Designing a nanobody against an actinomycete thioredoxin

How can a small protein grip a surface where oily and polar groups lie side by side? This site on an actinomycete thioredoxin combines a strand rich in hydrophobic residues with helices that mix leucines, glutamines and an aspartate. Covering nonpolar surface is favorable, but any polar group buried along with it loses its water and needs another partner.

The target sequence is: MATQTLTSQNFDEIVTGNDVVLVDFWADWCGPCKAFAPTFETSSEQHPDVVHGKVDTEAEQSLAAAANIRSIPTIMAFREGVLVFAQPGALPPAALEDLVSQVKGLDMDDVRKQLAEQEQQQQQS

The starting nanobody is: QVQLVETGGGLVQPGGSLRLSCTASGFTVEDYDMTWYRQAPGKQRELVAVIFEVYNLTNYTDSVRGRFTISRDNTKNMVYLQMNSLKPEDTAVYYCNVFGSESWGQGTQVTVSS

Modelled complex:
Amino acid sequence: MATQTLTSQNFDEIVTGNDVVLVDFWADWCGPCKAFAPTFETSSEQHPDVVHGKVDTEAEQSLAAAANIRSIPTIMAFREGVLVFAQPGALPPAALEDLVSQVKGLDMDDVRKQLAEQEQQQQQS
Amino acid sequence: QVQLVETGGGLVQPGGSLRLSCTASGFTVEDYDMTWYRQAPGKQRELVAVIFEVYNLTNYTDSVRGRFTISRDNTKNMVYLQMNSLKPEDTAVYYCNVFGSESWGQGTQVTVSS
Repeated sequence: MATQTLTSQNFDEIVTGNDVVLVDFWADWCGPCKAFAPTFETSSEQHPDVVHGKVDTEAEQSLAAAANIRSIPTIMAFREGVLVFAQPGALPPAALEDLVSQVKGLDMDDVRKQLAEQEQQQQQS
Repeated sequence: QVQLVETGGGLVQPGGSLRLSCTASGFTVEDYDMTWYRQAPGKQRELVAVIFEVYNLTNYTDSVRGRFTISRDNTKNMVYLQMNSLKPEDTAVYYCNVFGSESWGQGTQVTVSS
């Protein structure tokens, strides 16, 4: 099992301490979450250089609220501690592979520049 | 009914430029991660460019980085792909899609030939 349980106690350390982190927000009562779990687990075995974290939203209600989780499953991706992807819903295997590839390929200087520009635009709106 | 219609393809000489357009209906492109993919004859469809919903971050496959630019116009509900310095290896049918969707439109053919 290559996936890792994330909690309020280790989330920040794991996200900031690793180059690429994917996070699957799930709950035991969530059928689509359970259907997605094998796809996420397969990705974790294929990409040992990418942290695949799982957050049990029932056990980690404060973390889920802080992450603004409104529905599950939700997939997030972080690159060098920066949130670069957040989407409700499971991903097909090919799309998850594309996500890993794109996150690894991000130019983080460009990402930080775009984030600064976006923050200015939101303040003007 | 969700629909994506790609336009703007054509025949162009190497070094030329094209601008592809993607018209979306049935949903708001602003709320989604939007992509361009391409498929050359006999090859698998490959991701070319993405514009993420998060802060409109953009990224590209290495072979097009610096030459292609993805953008969107939320007031027109459209996504664009500006393709500059085109090469014969860019020849493909280009598809616009929501990231993670397996529902594809007809695409638009781009042919780069001297």

Residues are numbered sequentially along each chain, with no antibody numbering scheme. All structures and effects on binding described here come from computation rather than measurement. Each design adds a mutation to the best design so far and is compared with it.

At the outset, the nanobody's CDR2 loop lies across the target's Val84, Phe85 and helical residues from Gln102 to Gln118. CDR1 also reaches Phe85, CDR3 covers the area from Phe85 to Leu99, and the framework residues Tyr37 and Leu47 meet the target's Asp98.

The first design carries Tyr55Leu in CDR2 and is a better predicted binder. Leucine rests against the target's Leu115 and Gln118, as tyrosine did, and the nanobody's Leu57 gains contact with the target's Leu106. A compact aliphatic side chain may fit this helix more easily than a phenol ring, letting the loop settle. The mutation is kept.

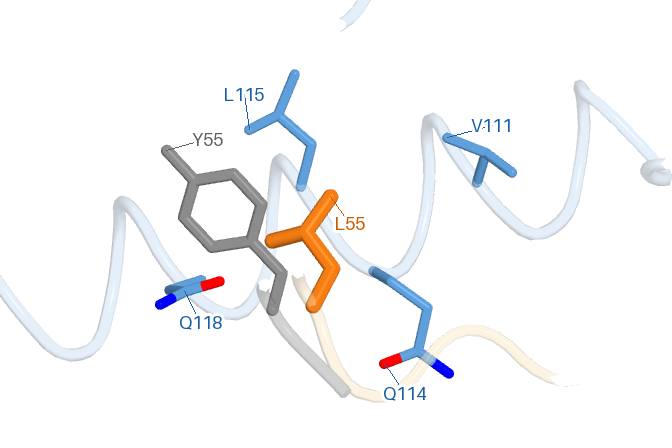
Tyr55Leu is shown with the old side chain in gray, the new one in orange, and the target's Val111, Gln114, Leu115 and Gln118 in blue. These views use one predicted model apiece and draw its polar contacts as dashes; the description keeps to bonds found in a majority of the models.

Phe99Leu, in CDR3, gives a poorer predicted binder. The phenylalanine touches the target's Phe85, Leu91, Asp98 and Leu99, while its backbone hydrogen-bonds to the target's Gln87. Leucine retains only the Phe85 contact. Although hydrophobic, it seems too small to span this patch, and Phe99 stays.

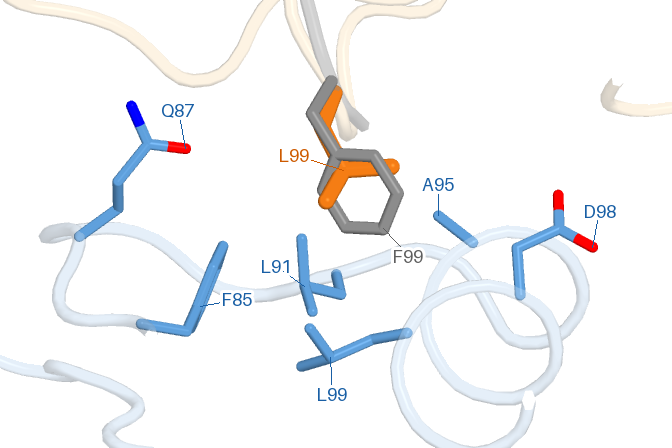
Phe99Leu is shown among the target's Phe85, Gln87, Leu91, Asp98 and Leu99.

With Phe99His, the design is a far poorer predicted binder. No reliable placement on the target emerges, so there are no new contacts to inspect. Histidine keeps a flat ring, but a smaller, polar one, probably ill suited to the target's Phe85, Leu91 and Leu99.

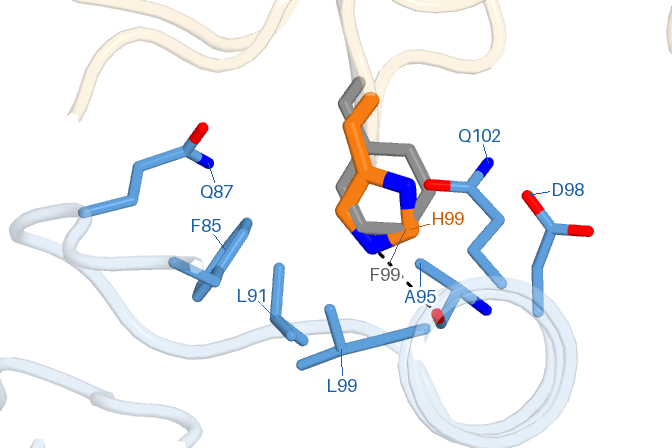
Phe99His is shown with the target's Phe85, Leu91, Asp98 and Leu99.

Asn59Tyr, in CDR2, makes a much poorer predicted binder. Asparagine hydrogen-bonds to both the backbone and the side chain of the target's Gln102 and touches its Leu106. Tyrosine lies against the target's Gln102 and Gly105 without those bonds, and the nanobody's Leu47 loses the target's Asp98. A bulky ring apparently cannot replace a well-matched amide, so Asn59 remains.

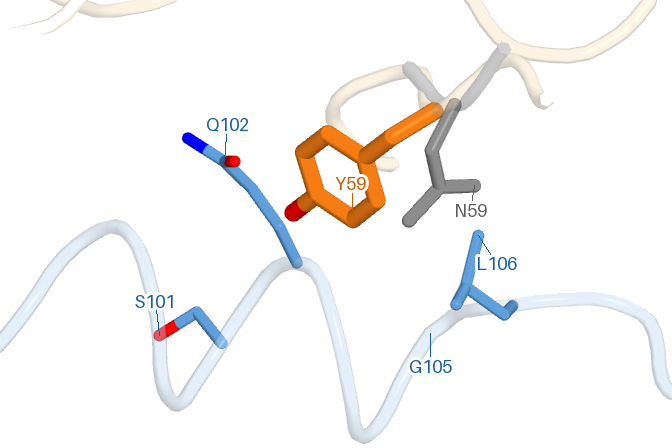
Asn59Tyr is shown beside the target's Gln102, Gly105 and Leu106.

The design with Glu53Val, also in CDR2, is a better predicted binder. Neither side chain makes a lasting contact with the target, so the contacts do not explain the gain. Removing a charge near an acidic protein, or altering the loop's preferred shape, might contribute. Val53 joins Leu55 in the best design so far.

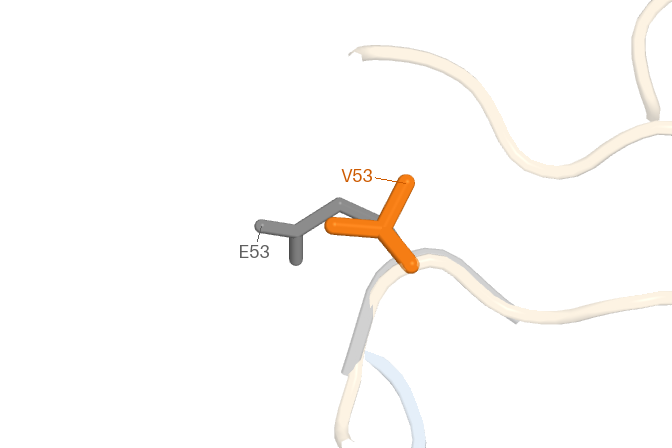
Glu53Val is shown with no target residue near enough to be drawn.

Gly100Arg, in CDR3, yields a far poorer predicted binder. Glycine only grazes the target's Leu91, Pro92 and Ala95. Arginine forms a hydrogen bond to the backbone of the target's Pro88, while the nanobody's Leu57 loses the target's Gln114. The new bond probably cannot repay the cost of fitting a long, charged side chain beside this nonpolar surface. Glycine stays.

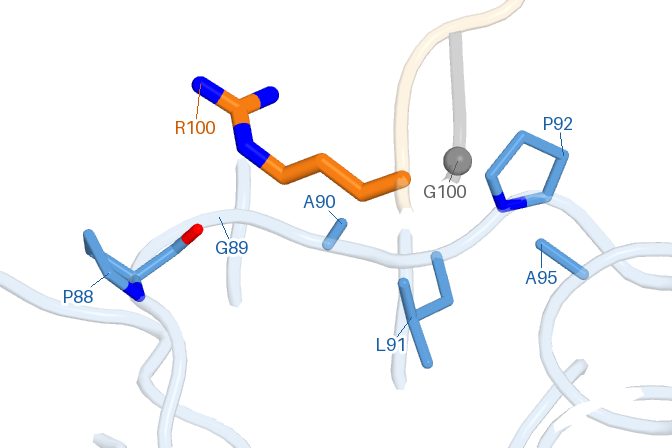
Gly100Arg is shown near the target's Pro88, Leu91, Pro92 and Ala95.

Val54Thr, in CDR2, produces a poorer predicted binder. Like valine, threonine sits against the target's Leu83, Val84 and Phe85, and it adds a hydrogen bond to the backbone of the target's Ala86. Elsewhere, the nanobody's Leu55 trades its packing against the target's Gln118 for a backbone hydrogen bond, and Asn59 loses its packing against the target's Gln102. Since the two side chains have nearly the same shape, the likely cost is a hydroxyl in an oily setting.

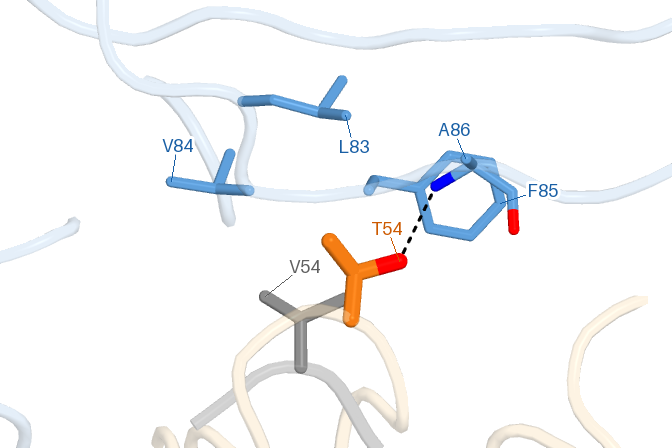
Val54Thr is shown against the target's Leu83, Val84, Phe85 and Ala86.

Val54Trp leaves the design a much poorer predicted binder. Tryptophan touches the target's Leu83 and Ala86 but gives up Val84 and Phe85. The nanobody's Leu55 and Asn59 change as they did with threonine, and its Phe52 picks up the target's Gln102. The indole is probably too large to nestle against the strand, so valine is retained.

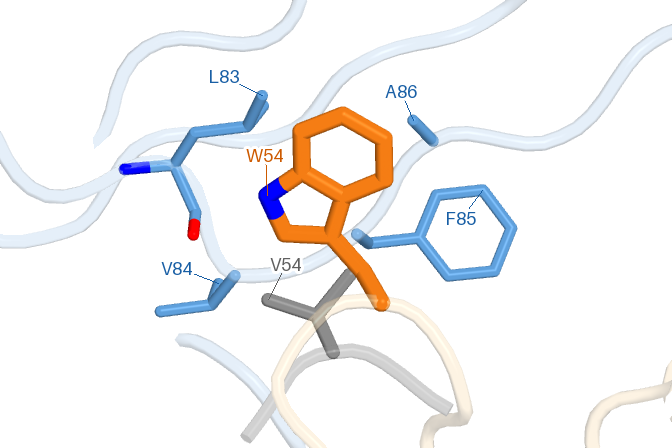
Val54Trp is shown with the target's strand from Leu83 to Ala86.

In CDR1, Asp33Ile makes a far poorer predicted binder. Aspartate lies against the target's Phe85, whereas the isoleucine design has no dependable bound structure. An oily side chain might seem a natural neighbor for a phenyl ring, but the target's Gln87 and strand backbone are also close and may need a polar partner.

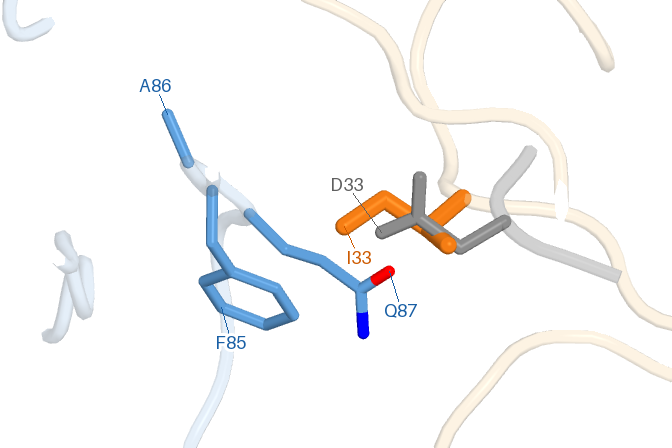
Asp33Ile is shown beside the target's Phe85, Ala86 and Gln87.

Phe99Tyr gives a much poorer predicted binder. In the best design so far, phenylalanine contacts the target's Phe85, Leu91, Ala95, Asp98 and Leu99; with tyrosine, the modelled complex is too uncertain to interpret. The only addition is a hydroxyl, which suggests that this patch has no room or no bonding partner for one.

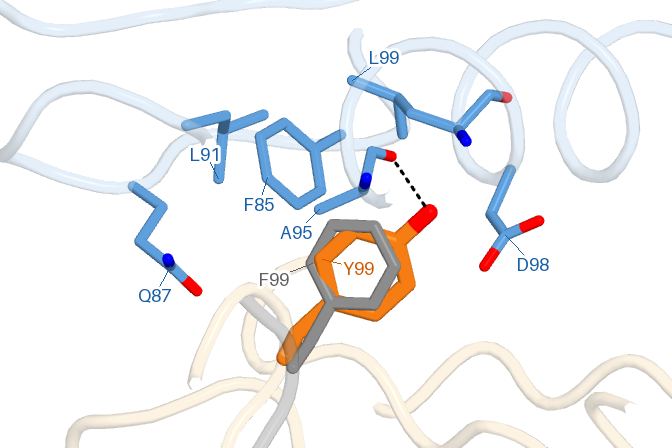
Phe99Tyr is shown among the target's Phe85, Leu91, Ala95, Asp98 and Leu99.

With Asn59Leu, the nanobody is a far poorer predicted binder. Its position on the target cannot be established with confidence. Leucine is close to asparagine in size but cannot make the side-chain hydrogen bonds to the target's Gln102. Together with the tyrosine result, this points to the amide itself as the useful feature.

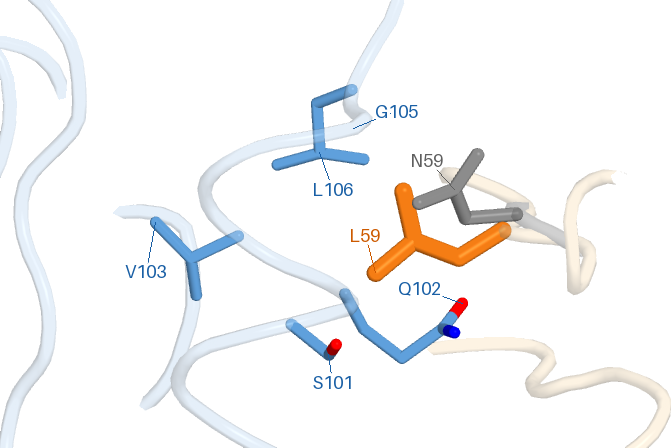
Asn59Leu, laid onto the earlier design's pose, is shown near the target's Gln102, Gly105 and Leu106.

Asp33Tyr also makes a much poorer predicted binder. No credible complex replaces the one in which aspartate touches the target's Phe85. Tyrosine does carry a polar group, but at the end of a large ring, and the space beside the strand may accept only something short.

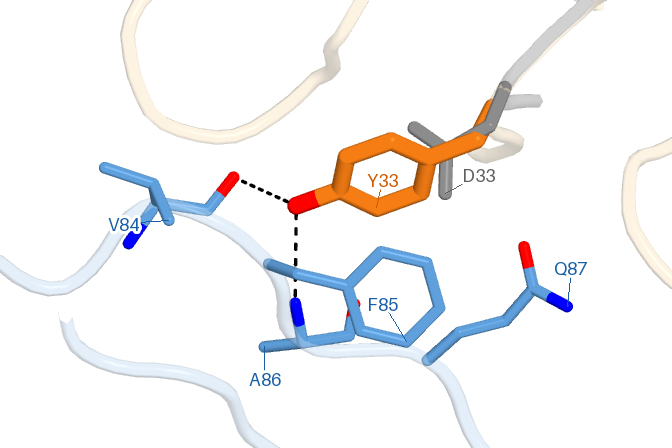
Asp33Tyr is shown with the target's Val84, Phe85, Ala86 and Gln87.

The Val54Pro design is a far poorer predicted binder. Of valine's partners on the target strand, proline keeps only Leu83. The nanobody's Tyr32, Leu55 and Leu57 gain contacts, but its Tyr37 and Leu47 lose theirs with the target's Asp98, and its Val50 leaves the target's Gln102. Proline restricts the backbone and may reshape CDR2 enough to shift the whole nanobody. It is discarded.

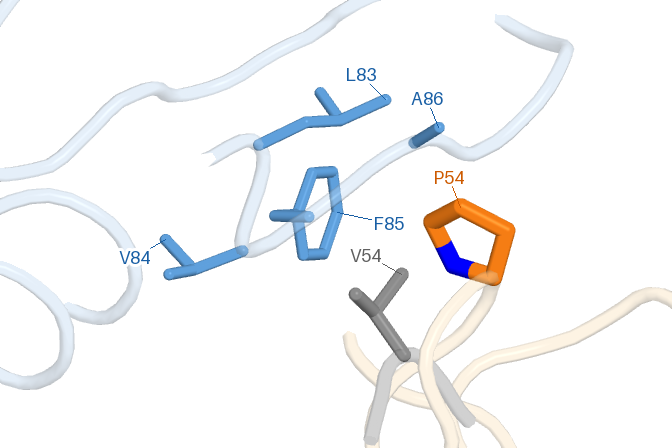
Val54Pro is shown against the target's Leu83, Val84, Phe85 and Ala86.

Asp33Asn gives a far better predicted binder. Asparagine keeps the contact with the target's Phe85 and adds hydrogen bonds to the target's Gln87 and the backbone of its Ala86. The amide is about the size of aspartate's carboxylate, but it can donate hydrogen bonds and is less costly to bury. A need for a small, polar group would also account for the isoleucine and tyrosine results. Asn33 is carried forward with Val53 and Leu55.

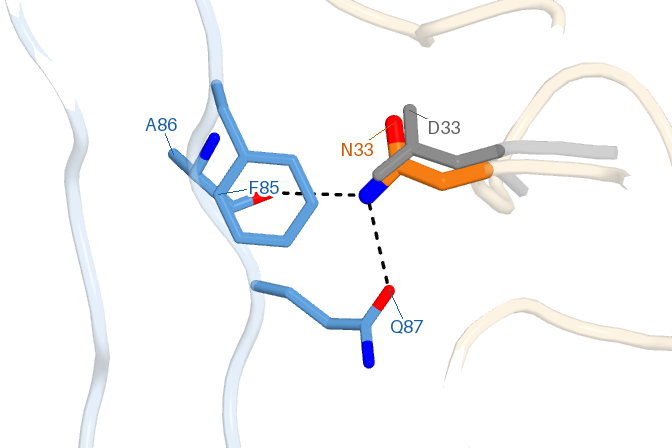
Asp33Asn is shown beside the target's Phe85, Ala86 and Gln87.

Val54Leu is neither a better nor a poorer predicted binder to any clear degree. Leucine keeps the target's Leu83 and Val84, loses Phe85, and bonds through its backbone to the target's Gln118. The nanobody's Tyr37 and Phe52 gain packing, while its Asn33 loses the bond to the target's Ala86 and its Leu55 leaves the target's Gln114. These changes appear to cancel, suggesting that a modest aliphatic side chain suffices here. Valine stays.

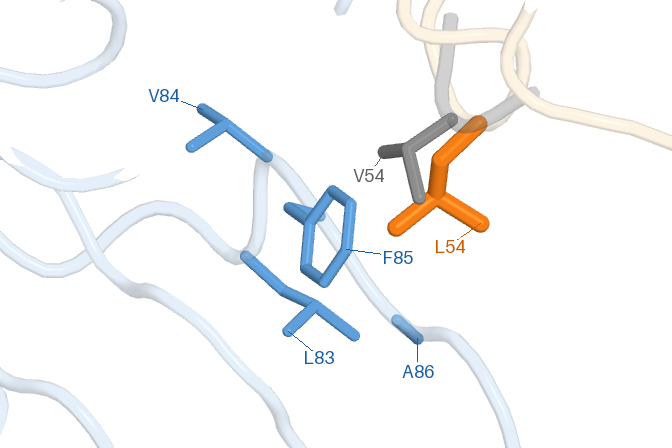
Val54Leu is shown with the target's Leu83, Val84, Phe85 and Ala86.

Phe99Gln results in a much poorer predicted binder. The design has no well-defined way of sitting on the target. A flexible, polar side chain presumably cannot cover the target's Phe85, Leu91, Ala95 and Leu99 as the phenyl ring does, in keeping with the histidine and tyrosine results.

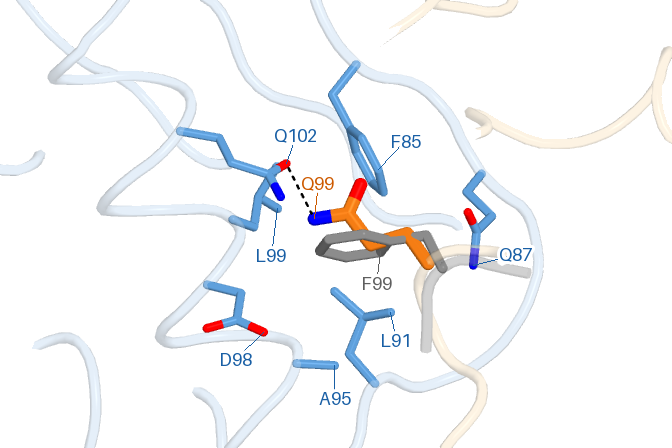
Phe99Gln is shown among the target's Phe85, Leu91, Ala95 and Leu99.

With Leu57Val, in CDR2, the design is about as good a predicted binder as before. Leucine touches the target's Val84, Leu106 and Val111, while valine touches its Val111 and Gln114. The nanobody's Phe52 picks up the target's Gln102 and Leu106, and its Val54 reaches the target's Ala86, though its Leu55 loses the target's Gln118. Neighbors seem to compensate for the shorter side chain, but with no gain, Leu57 stays.

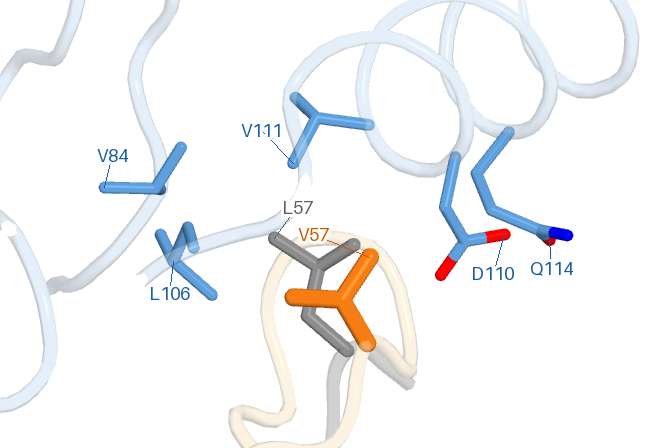
Leu57Val is shown near the target's Val84, Leu106, Val111 and Gln114.

Leu55Gln makes a far poorer predicted binder. Leucine lies along the target's Gln114, Leu115 and Gln118, whereas glutamine keeps only Leu115. The nanobody's Leu47 and Asn59 also lose packing against the target's Asp98 and Gln102, respectively. Despite its glutamines, this stretch of helix seems to prefer a nonpolar partner.

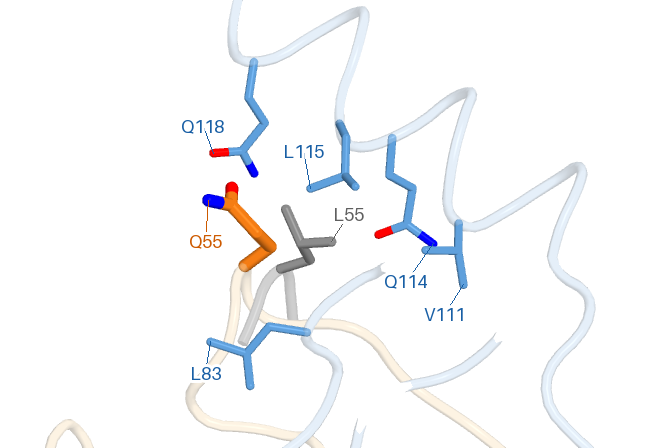
Leu55Gln is shown beside the target's Gln114, Leu115 and Gln118.

The best design overall combines Asp33Asn, Glu53Val and Tyr55Leu. It is a far better predicted binder than the starting nanobody, and its interface is modelled with confidence.

Its sequence is: QVQLVETGGGLVQPGGSLRLSCTASGFTVEDYNMTWYRQAPGKQRELVAVIFVVLNLTNYTDSVRGRFTISRDNTKNMVYLQMNSLKPEDTAVYYCNVFGSESWGQGTQVTVSS

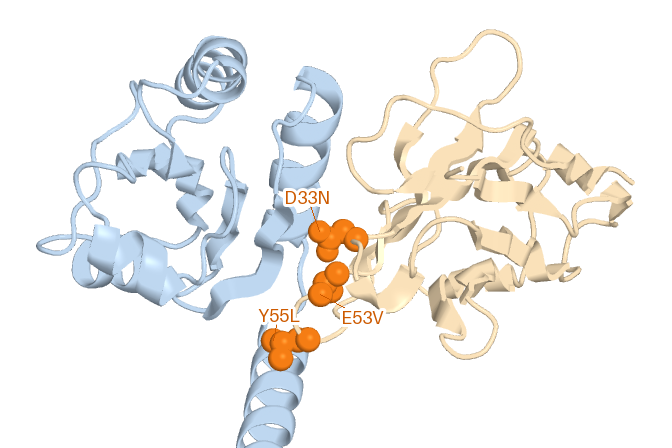
The final complex is shown with the target in pale blue, the nanobody in pale orange, and the side chains that differ from the start as orange spheres.

For this target, the predictions favor close-fitting nonpolar side chains anchored by small amides. Nanobody position 99 does best with phenylalanine, spanning the target's Phe85, Leu91, Ala95 and Leu99. Asparagine is favored at nanobody position 33, bonding to the target's Ala86 and Gln87, and at 59, bonding to its Gln102. In CDR2, the preference is for valine or leucine at 54 and 57 and leucine at 55, covering the target's strand and the helix around Leu115. Valine is preferred to glutamate at 53, for reasons that remain unclear.

The predictions argue against polar or smaller side chains at nanobody position 99, oily or bulky ones at 33 and 59, threonine, tryptophan or proline at 54, glutamine at 55, and arginine in place of Gly100. An added hydrogen bond is no guarantee of progress: the one mutation that gains such bonds and improves predicted binding also keeps the side chain's size and its existing packing.